The target was peptidyl-tRNA hydrolase from an arthropod.

Target sequence: MSKETVKSAERIVQYILVRSDLFTKLKWPKGAVMAQACHASNAVLHMFRDDTHVKEYLSDVDNMTTVILGGESESALLELQTRLQGVIDHKLWIEQPEGIVTALATKPYPKSIVAPYFTPFKTLK

Starting nanobody, numbered sequentially along the chain: EVQLQASGGGLVQPGGSLRLSCAASGIIESVDLMSWYRQAPGKQREVVATIFSDGYTYYQDSVEGRFTISRDMAKNTVYLQMNSLKPEDTAVYFCNAVVYGRKIVAYWGQGTQVTVSS

In silico complex, binder last:
């Protein structure tokens, strides 16, 4: 049995952390909260568009995998950013005109590389 | 290159405890984090606990307070102490290491079965 010549690469996934308190505390409409994830995702894919994982992720636009999780606060996103800085390429989204942090999106990566950083977060409700 | 060998699984009654071990060998000084994943029958593999090189730890909500991830630098071993086990914890458990370098690479150990039933 060939060790790695016939096995597919690990799935390339994008993780996004969105502030759940935008909805629960600040009472943003659902569409406005969803837009934050879109902003972060679009920005990070553009910023890293020449990256191999991004190219692979976008090579089959009908089968992209995105994992969206909820963070309880602005500080949760900032703490995550500190962990990712220098290791996992990402974009922290700051929404205008409010000037507040709303979402963080990673560049697409093999799942086992990125998933550990998101261990404590749950699916956005 | 890093090689991981997981052990310590077994059959235990609800409320019981197990300690999983993951022995690492190779170039372990460059490991940025180690994690335990689990895969229940018919489910996707999920991360349950992570320990970073500085000792900081993350836990999945469903195991927080019951599971403890730790590491022994002298033995190059990462542990998962699992207390207050529930039938829902039944799964094959895998250890994983992520190495930061020119490119980020993940390494997997073989699985060890944990079964929680009366």
């Amino acid at each position: 049995m060939s060790k790695e010549t016939v096995k597919s690469a690990e799935r390339i996934v994008q993780y996004i952390l969105v502030r759940s308190d935008l909805f629960t505390k600040l009472k943003w409409p659902k569409g406005a909260v969803m837009a934050q994830a879109c902003h972060a995702s679009n920005a990070v894919l553009h910023m890293f568009r020449d990256d191999t994982h991004v190219k692979e992720y976008l090579s089959d636009v009908d089968n992209m995998t995105t994992v969206i999780l909820g963070g309880e606060s602005e500080s949760a996103l900032l703490e995550l950013q500190t962990r990712l800085q220098g290791v996992i390429d990402h974009k922290l989204w700051i929404e205008q005109p409010e000037g507040i942090v709303t979402a963080l999106a990673t560049k697409p990566y093999p799942k086992s590389i990125v998933a550990p950083y998101f261990t404590p977060f749950k699916t956005l409700k | 290159e890093v090689q991981l060998q997981a052990s310590g699984g077994g059959l235990v009654q609800p409320g019981g405890s197990l300690r999983l071990s993951c022995a690492a060998s190779g170039i372990i000084e460059s490991v940025d984090l180690m994690s335990w994943y689990r895969q229940a029958p018919g489910k996707q593999r999920e991360v349950v606990a992570t320990i970073f090189s500085d000792g900081y730890t993350y836990y999945q909500d469903s195991v927080e307070g019951r599971f403890t991830i730790s590491r022994d630098m002298a033995k190059n071993t990462v542990y998962l102490q699992m207390n207050s086990l529930k039938p829902e914890d039944t799964a094959v458990y895998f250890c994983n290491a992520v190495v930061y370098g020119r490119k980020i690479v993940a390494y997997w150990g073989q699985g060890t079965q944990v079964t929680v039933s009366s």

All structures and outcomes below were computed, and none was confirmed by experiment.

## Ser35 to glycine

The first variant put glycine in place of the binder's Ser35, in CDR1, and predicted binding worsened sharply. Serine had only grazed the target's Pro116, yet without it the binder could not be placed reliably. So slight a contact did not explain the loss, although glycine may have loosened the local fold.

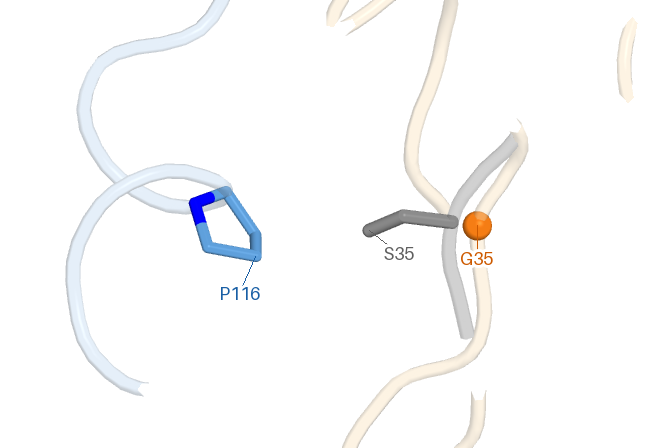
Glycine in place of Ser35 near target Pro116, overlaid on the parent's pose, with the old side chain gray, the new residue orange and the target blue. Only one of the repeated predictions is pictured each time, with dashes for its possible hydrogen bonds; the discussion ignores those that don't recur across predictions.

## Ser35 to lysine

The variant with lysine in place of Ser35 was predicted to bind far more weakly than the parent sequence. It too lacked a trustworthy pose. A long, charged side chain may not have fitted where serine had sat beside the target's Pro116, and serine stayed.

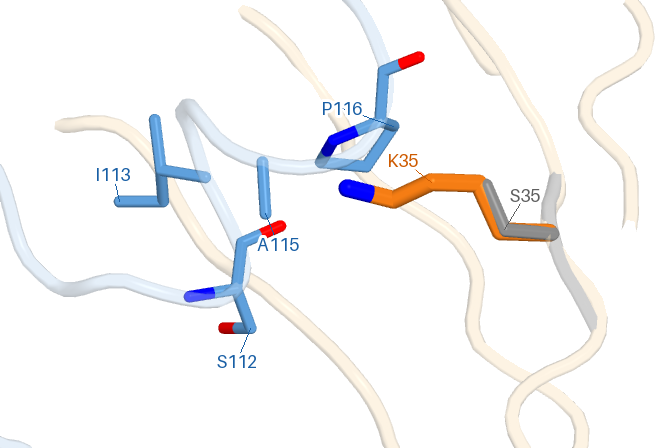
Lysine in place of Ser35, overlaid on the parent's pose, with target Ser112, Ile113, Ala115 and Pro116.

## Tyr59 to threonine

Threonine in place of Tyr59, in CDR2, was modeled next and appeared to leave binding about the same. Both side chains merely brushed the target's Thr119 and Pro120, suggesting that the ring contributed little to the interface. The swap was not kept.

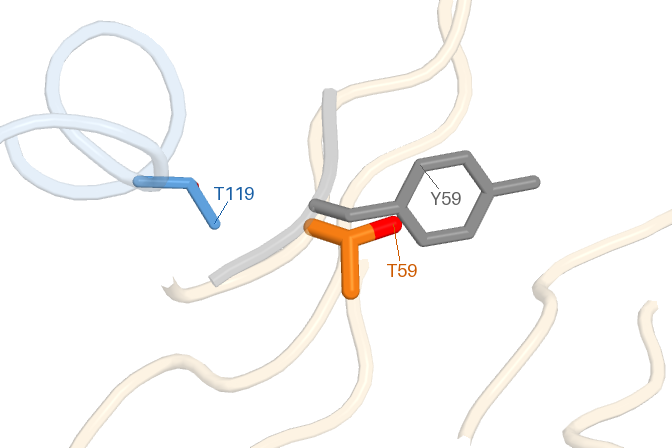
Threonine in place of Tyr59, beside target Thr119.

## Leu33 to tyrosine

With tyrosine in place of Leu33, in CDR1, the binder was predicted to hold the target far more loosely. Leucine had nestled against the target's Pro116 and Tyr117, whereas the variant had no dependable placement. The larger, polar-tipped ring probably suited this hydrophobic patch poorly, and the swap was dropped.

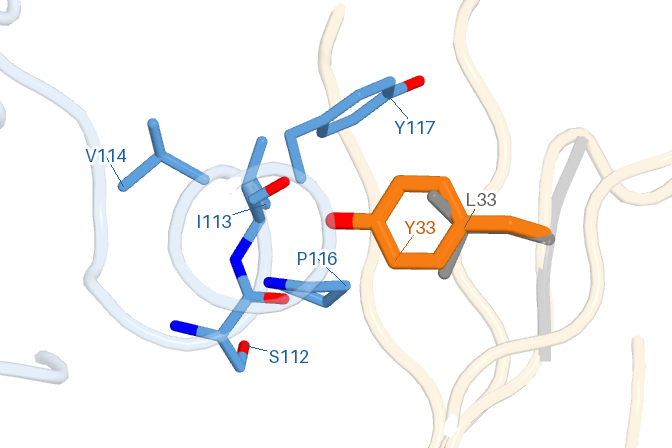
Tyrosine in place of Leu33, overlaid on the parent's pose, with target Ser112, Ile113, Val114, Pro116 and Tyr117.

## Leu33 to glycine

Had glycine been adopted in place of Leu33, the expected hold on the target would have been much weaker. No side chain remained to meet the target's Pro116 and Tyr117, and the complex became uncertain. Alongside the tyrosine result, this suggested a need for a medium-sized hydrophobic residue. Leucine was retained.

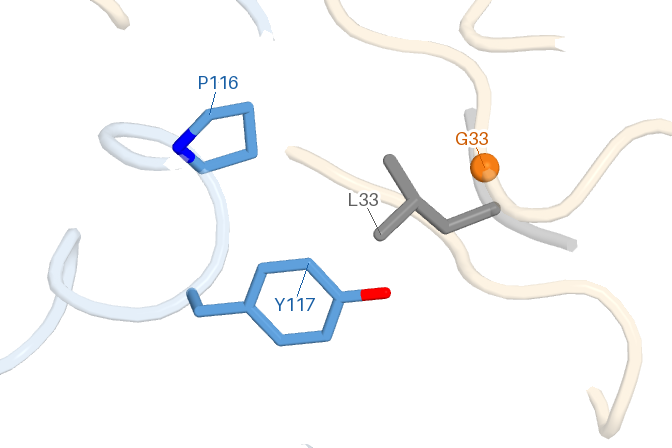
Glycine in place of Leu33, with target Pro116 and Tyr117.

## Phe52 to valine

This variant put valine in place of Phe52, in CDR2, and predicted binding fell steeply. The phenyl ring had rested against the target's Arg83 and Tyr117, which a short, branched side chain probably could not span. No reliable pose emerged, and the parent sequence stood.

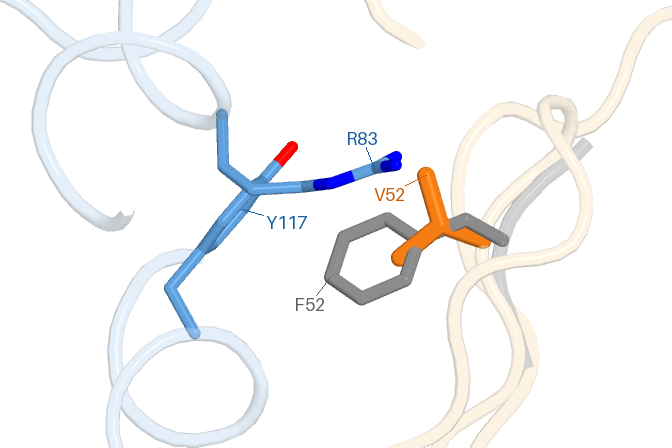
Valine in place of Phe52, overlaid on the parent's pose, with target Arg83 and Tyr117.

## Phe52 to methionine

For the variant with methionine in place of Phe52, computed binding was far weaker than that of the parent sequence. Methionine is hydrophobic and reaches farther than valine, but the binder's position was again unresolved. The target's Arg83 and Tyr117 may favor a flat aromatic face, and phenylalanine stayed.

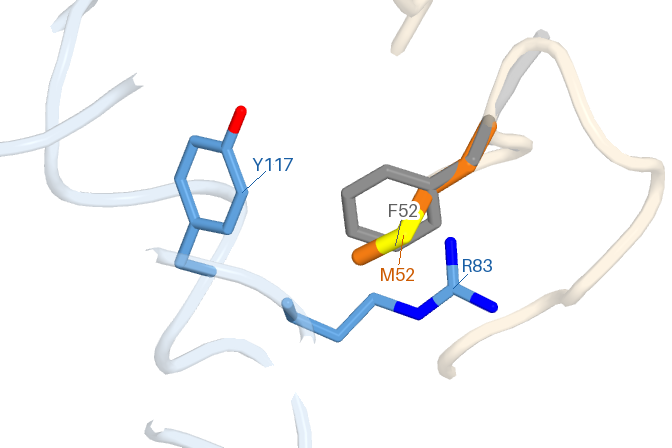
Methionine in place of Phe52, overlaid on the parent's pose, with target Arg83 and Tyr117.

## Phe52 to methionine, Tyr56 to phenylalanine

Methionine in place of Phe52 was modeled together with phenylalanine in place of Tyr56, and the pair appeared to impair binding severely. Both original CDR2 rings had leaned on the target's Arg83, while the variant gave no credible complex. Since methionine alone had already been very damaging, the effect of removing the Tyr56 hydroxyl remained unclear. Neither swap was kept.

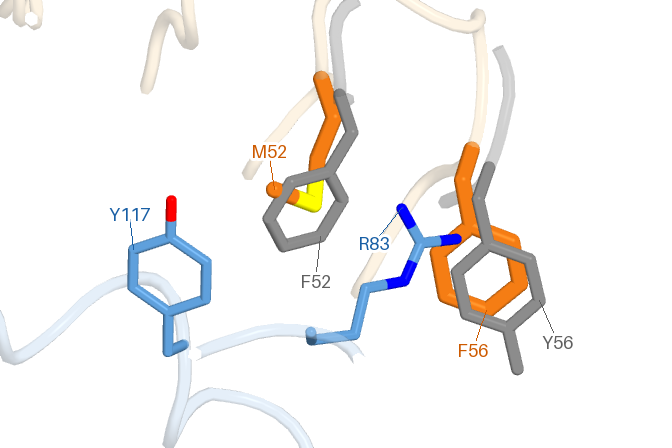
Methionine in place of Phe52 and phenylalanine in place of Tyr56, with target Arg83 and Tyr117.

## Asp54 to asparagine

With asparagine in place of Asp54, in CDR2, the binder's predicted grip was far looser. Aspartate had formed a salt bridge with the target's Arg83, and the variant could not be positioned with confidence. Asparagine is similar in size but neutral, which pointed to the negative charge as the important feature. Aspartate remained.

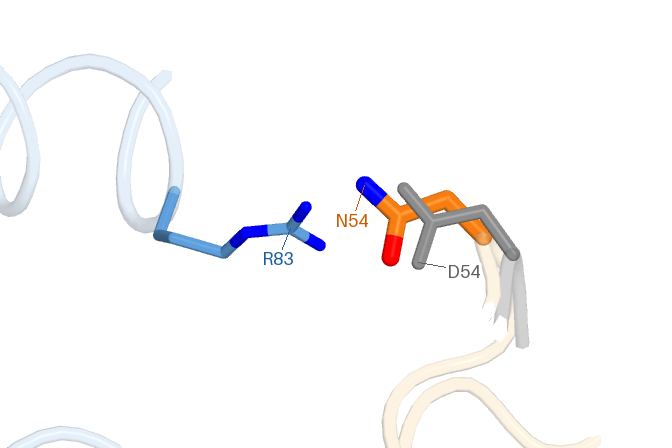
Asparagine in place of Asp54, overlaid on the parent's pose, with target Arg83.

## Asp54 to tryptophan

Had tryptophan been adopted in place of Asp54, the target would have been held far more weakly, by the prediction. An indole can stack against arginine, but no convincing arrangement replaced the salt bridge to the target's Arg83. Lost charge was again a likely cause, perhaps compounded by bulk, and the swap was discarded.

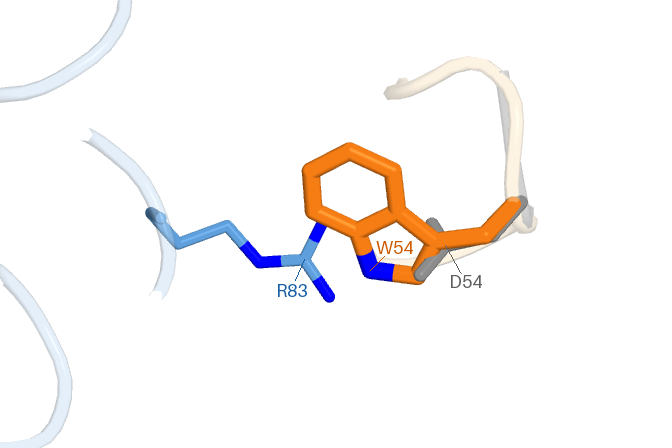
Tryptophan in place of Asp54, overlaid on the parent's pose, with target Arg83.

## Tyr58 to phenylalanine

This variant put phenylalanine in place of Tyr58, in CDR2, and predicted binding improved. The ring kept its contacts with the target's Tyr117, Thr119 and Pro120 and also reached Arg83. Elsewhere, the binder's Tyr100 gained a hydrogen bond to the backbone of target Ile113 and contact with target Tyr117. Shedding the hydroxyl may have let the ring settle more snugly. The variant became the parent sequence.

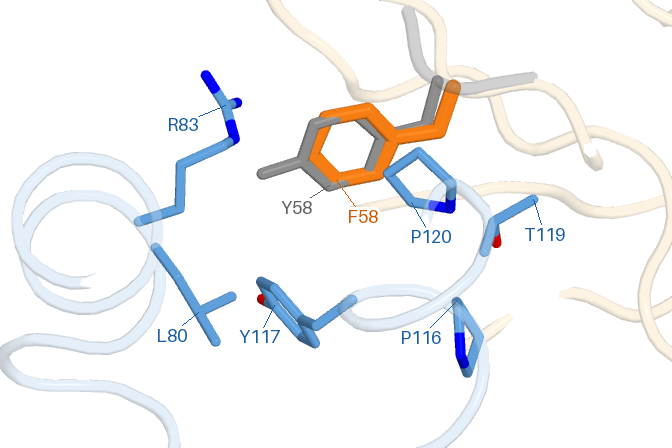
Phenylalanine in place of Tyr58, with target Leu80, Arg83, Pro116, Tyr117, Thr119 and Pro120.

## Ser35 to threonine

The variant with threonine in place of Ser35 was predicted to bind much more weakly than the new parent sequence. Threonine pressed against the target's Pro116, which serine had only skimmed. The binder's Asp32 gained a hydrogen bond to target Tyr117 and its Ile104 met target Val87, but its Tyr100 lost the newly acquired contacts. These exchanges did not clearly explain so large a drop. With glycine and lysine also disfavored, the position seemed closely fitted to serine, which stayed.

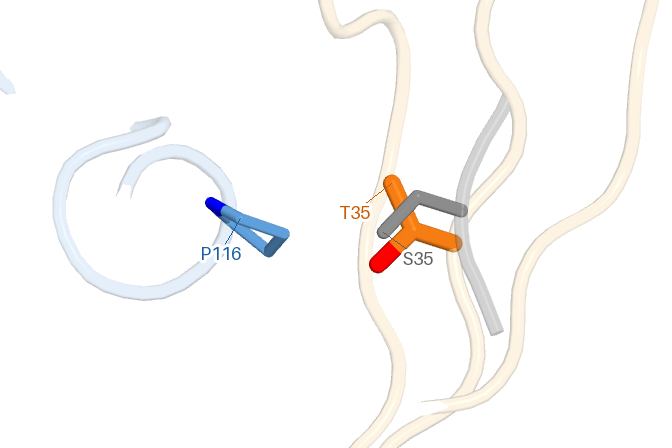
Threonine in place of Ser35, beside target Pro116.

## Tyr100 to arginine

Arginine in place of Tyr100, in CDR3, was modeled next and appeared to enhance binding. Tyrosine had lain against the target's Val87, Ile88 and Tyr117 and hydrogen-bonded to the Ile113 backbone, whereas arginine scarcely reached Val87. Elsewhere, the binder's Asp32 gained a hydrogen bond to target Tyr117, its Thr50 gained one to the backbone of target Pro116, and its Tyr37 met that proline. Its Val47 lost contact with target Ala115. The benefit may therefore have come from adjustments across the interface. Arginine was carried forward with Phe58.

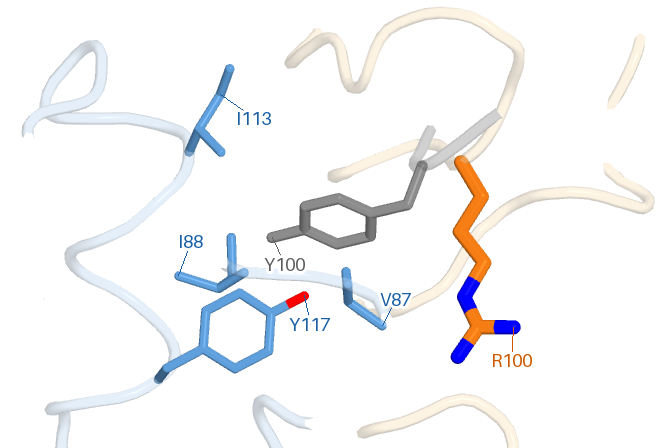
Arginine in place of Tyr100, with target Val87, Ile88, Ile113 and Tyr117.

## Asp54 to tyrosine

With tyrosine in place of Asp54, the binder was predicted to hold on far more loosely than the parent sequence did. The ring lay against the target's Arg83, but the salt bridge was gone and the binder shifted. Its Ile104 reached target Val87, while its Tyr37 left target Pro116 and its Thr50 lost hydrogen bonds to that proline's backbone and to target Thr119. As with asparagine and tryptophan, a neutral residue apparently could not replace the charge. The swap was rejected.

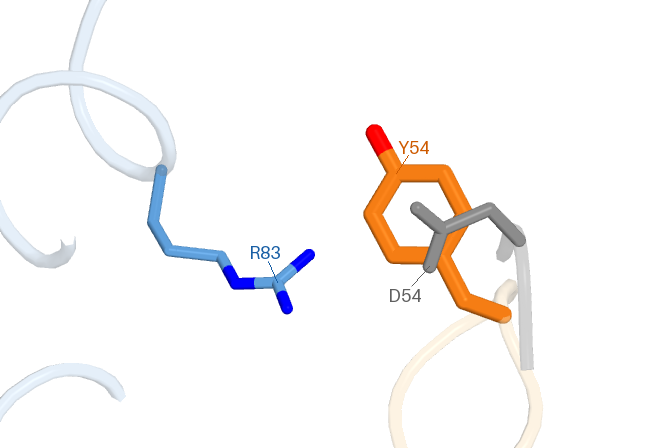
Tyrosine in place of Asp54, beside target Arg83.

## Asp32 to leucine, Ile104 to leucine

Adopting leucine in place of both Asp32, in CDR1, and Ile104, in CDR3, was predicted to tighten the hold on the target. Aspartate had contacted the target's Val87 and hydrogen-bonded to Tyr117, while Leu32 touched them only lightly. Leu104 kept isoleucine's contact with target Ile113 and added Val87. The binder's Arg100 gained a hydrogen bond to the backbone of target Gly86, and its Tyr37 lost contact with target Pro116. A better hydrophobic fit near Val87 was plausible, but neither swap could be credited alone. Both were kept.

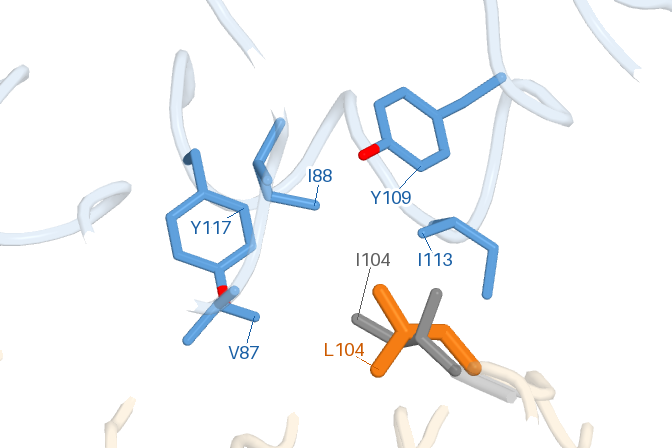
Leucine in place of Ile104, with target Val87, Ile88, Tyr109, Ile113 and Tyr117.

## What the predictions favored

The best design combined Leu32, Phe58, Arg100 and Leu104. It had a confidently modeled interface and was predicted to bind far better than the starting nanobody.

Final sequence: EVQLQASGGGLVQPGGSLRLSCAASGIIESVLLMSWYRQAPGKQREVVATIFSDGYTFYQDSVEGRFTISRDMAKNTVYLQMNSLKPEDTAVYFCNAVVRGRKLVAYWGQGTQVTVSS

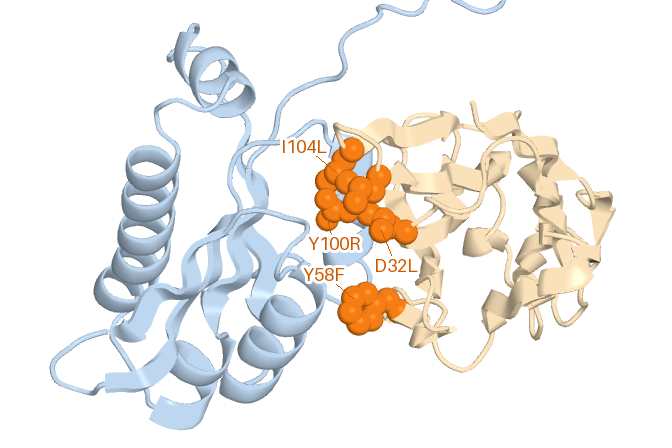
The final complex, with the target pale blue, the binder pale orange and the side chains that differ from the start as orange spheres.

The predictions favored a binder that surrounded the target's Arg83 with a negative charge at position 54 and aromatic rings at 52 and 56, though 56 was never varied alone. Along the target's stretch from Pro116 to Pro120, they favored leucine at 33, serine at 35 and phenylalanine over tyrosine at 58. The final model also had a hydrogen bond from binder Thr50 to target Thr119 and a salt bridge from binder Asp61 to target Lys122, neither tested by a swap.

There was more room for change facing the target's Gly86, Val87 and Ile113, where arginine at 100 and the paired leucines at 32 and 104 were preferred. Position 59 tolerated threonine without gain. The predictions argued against neutralizing the binder's Asp54, removing the Phe52 ring, making Leu33 much larger or smaller, or treating Ser35 as free to change because its contact was light.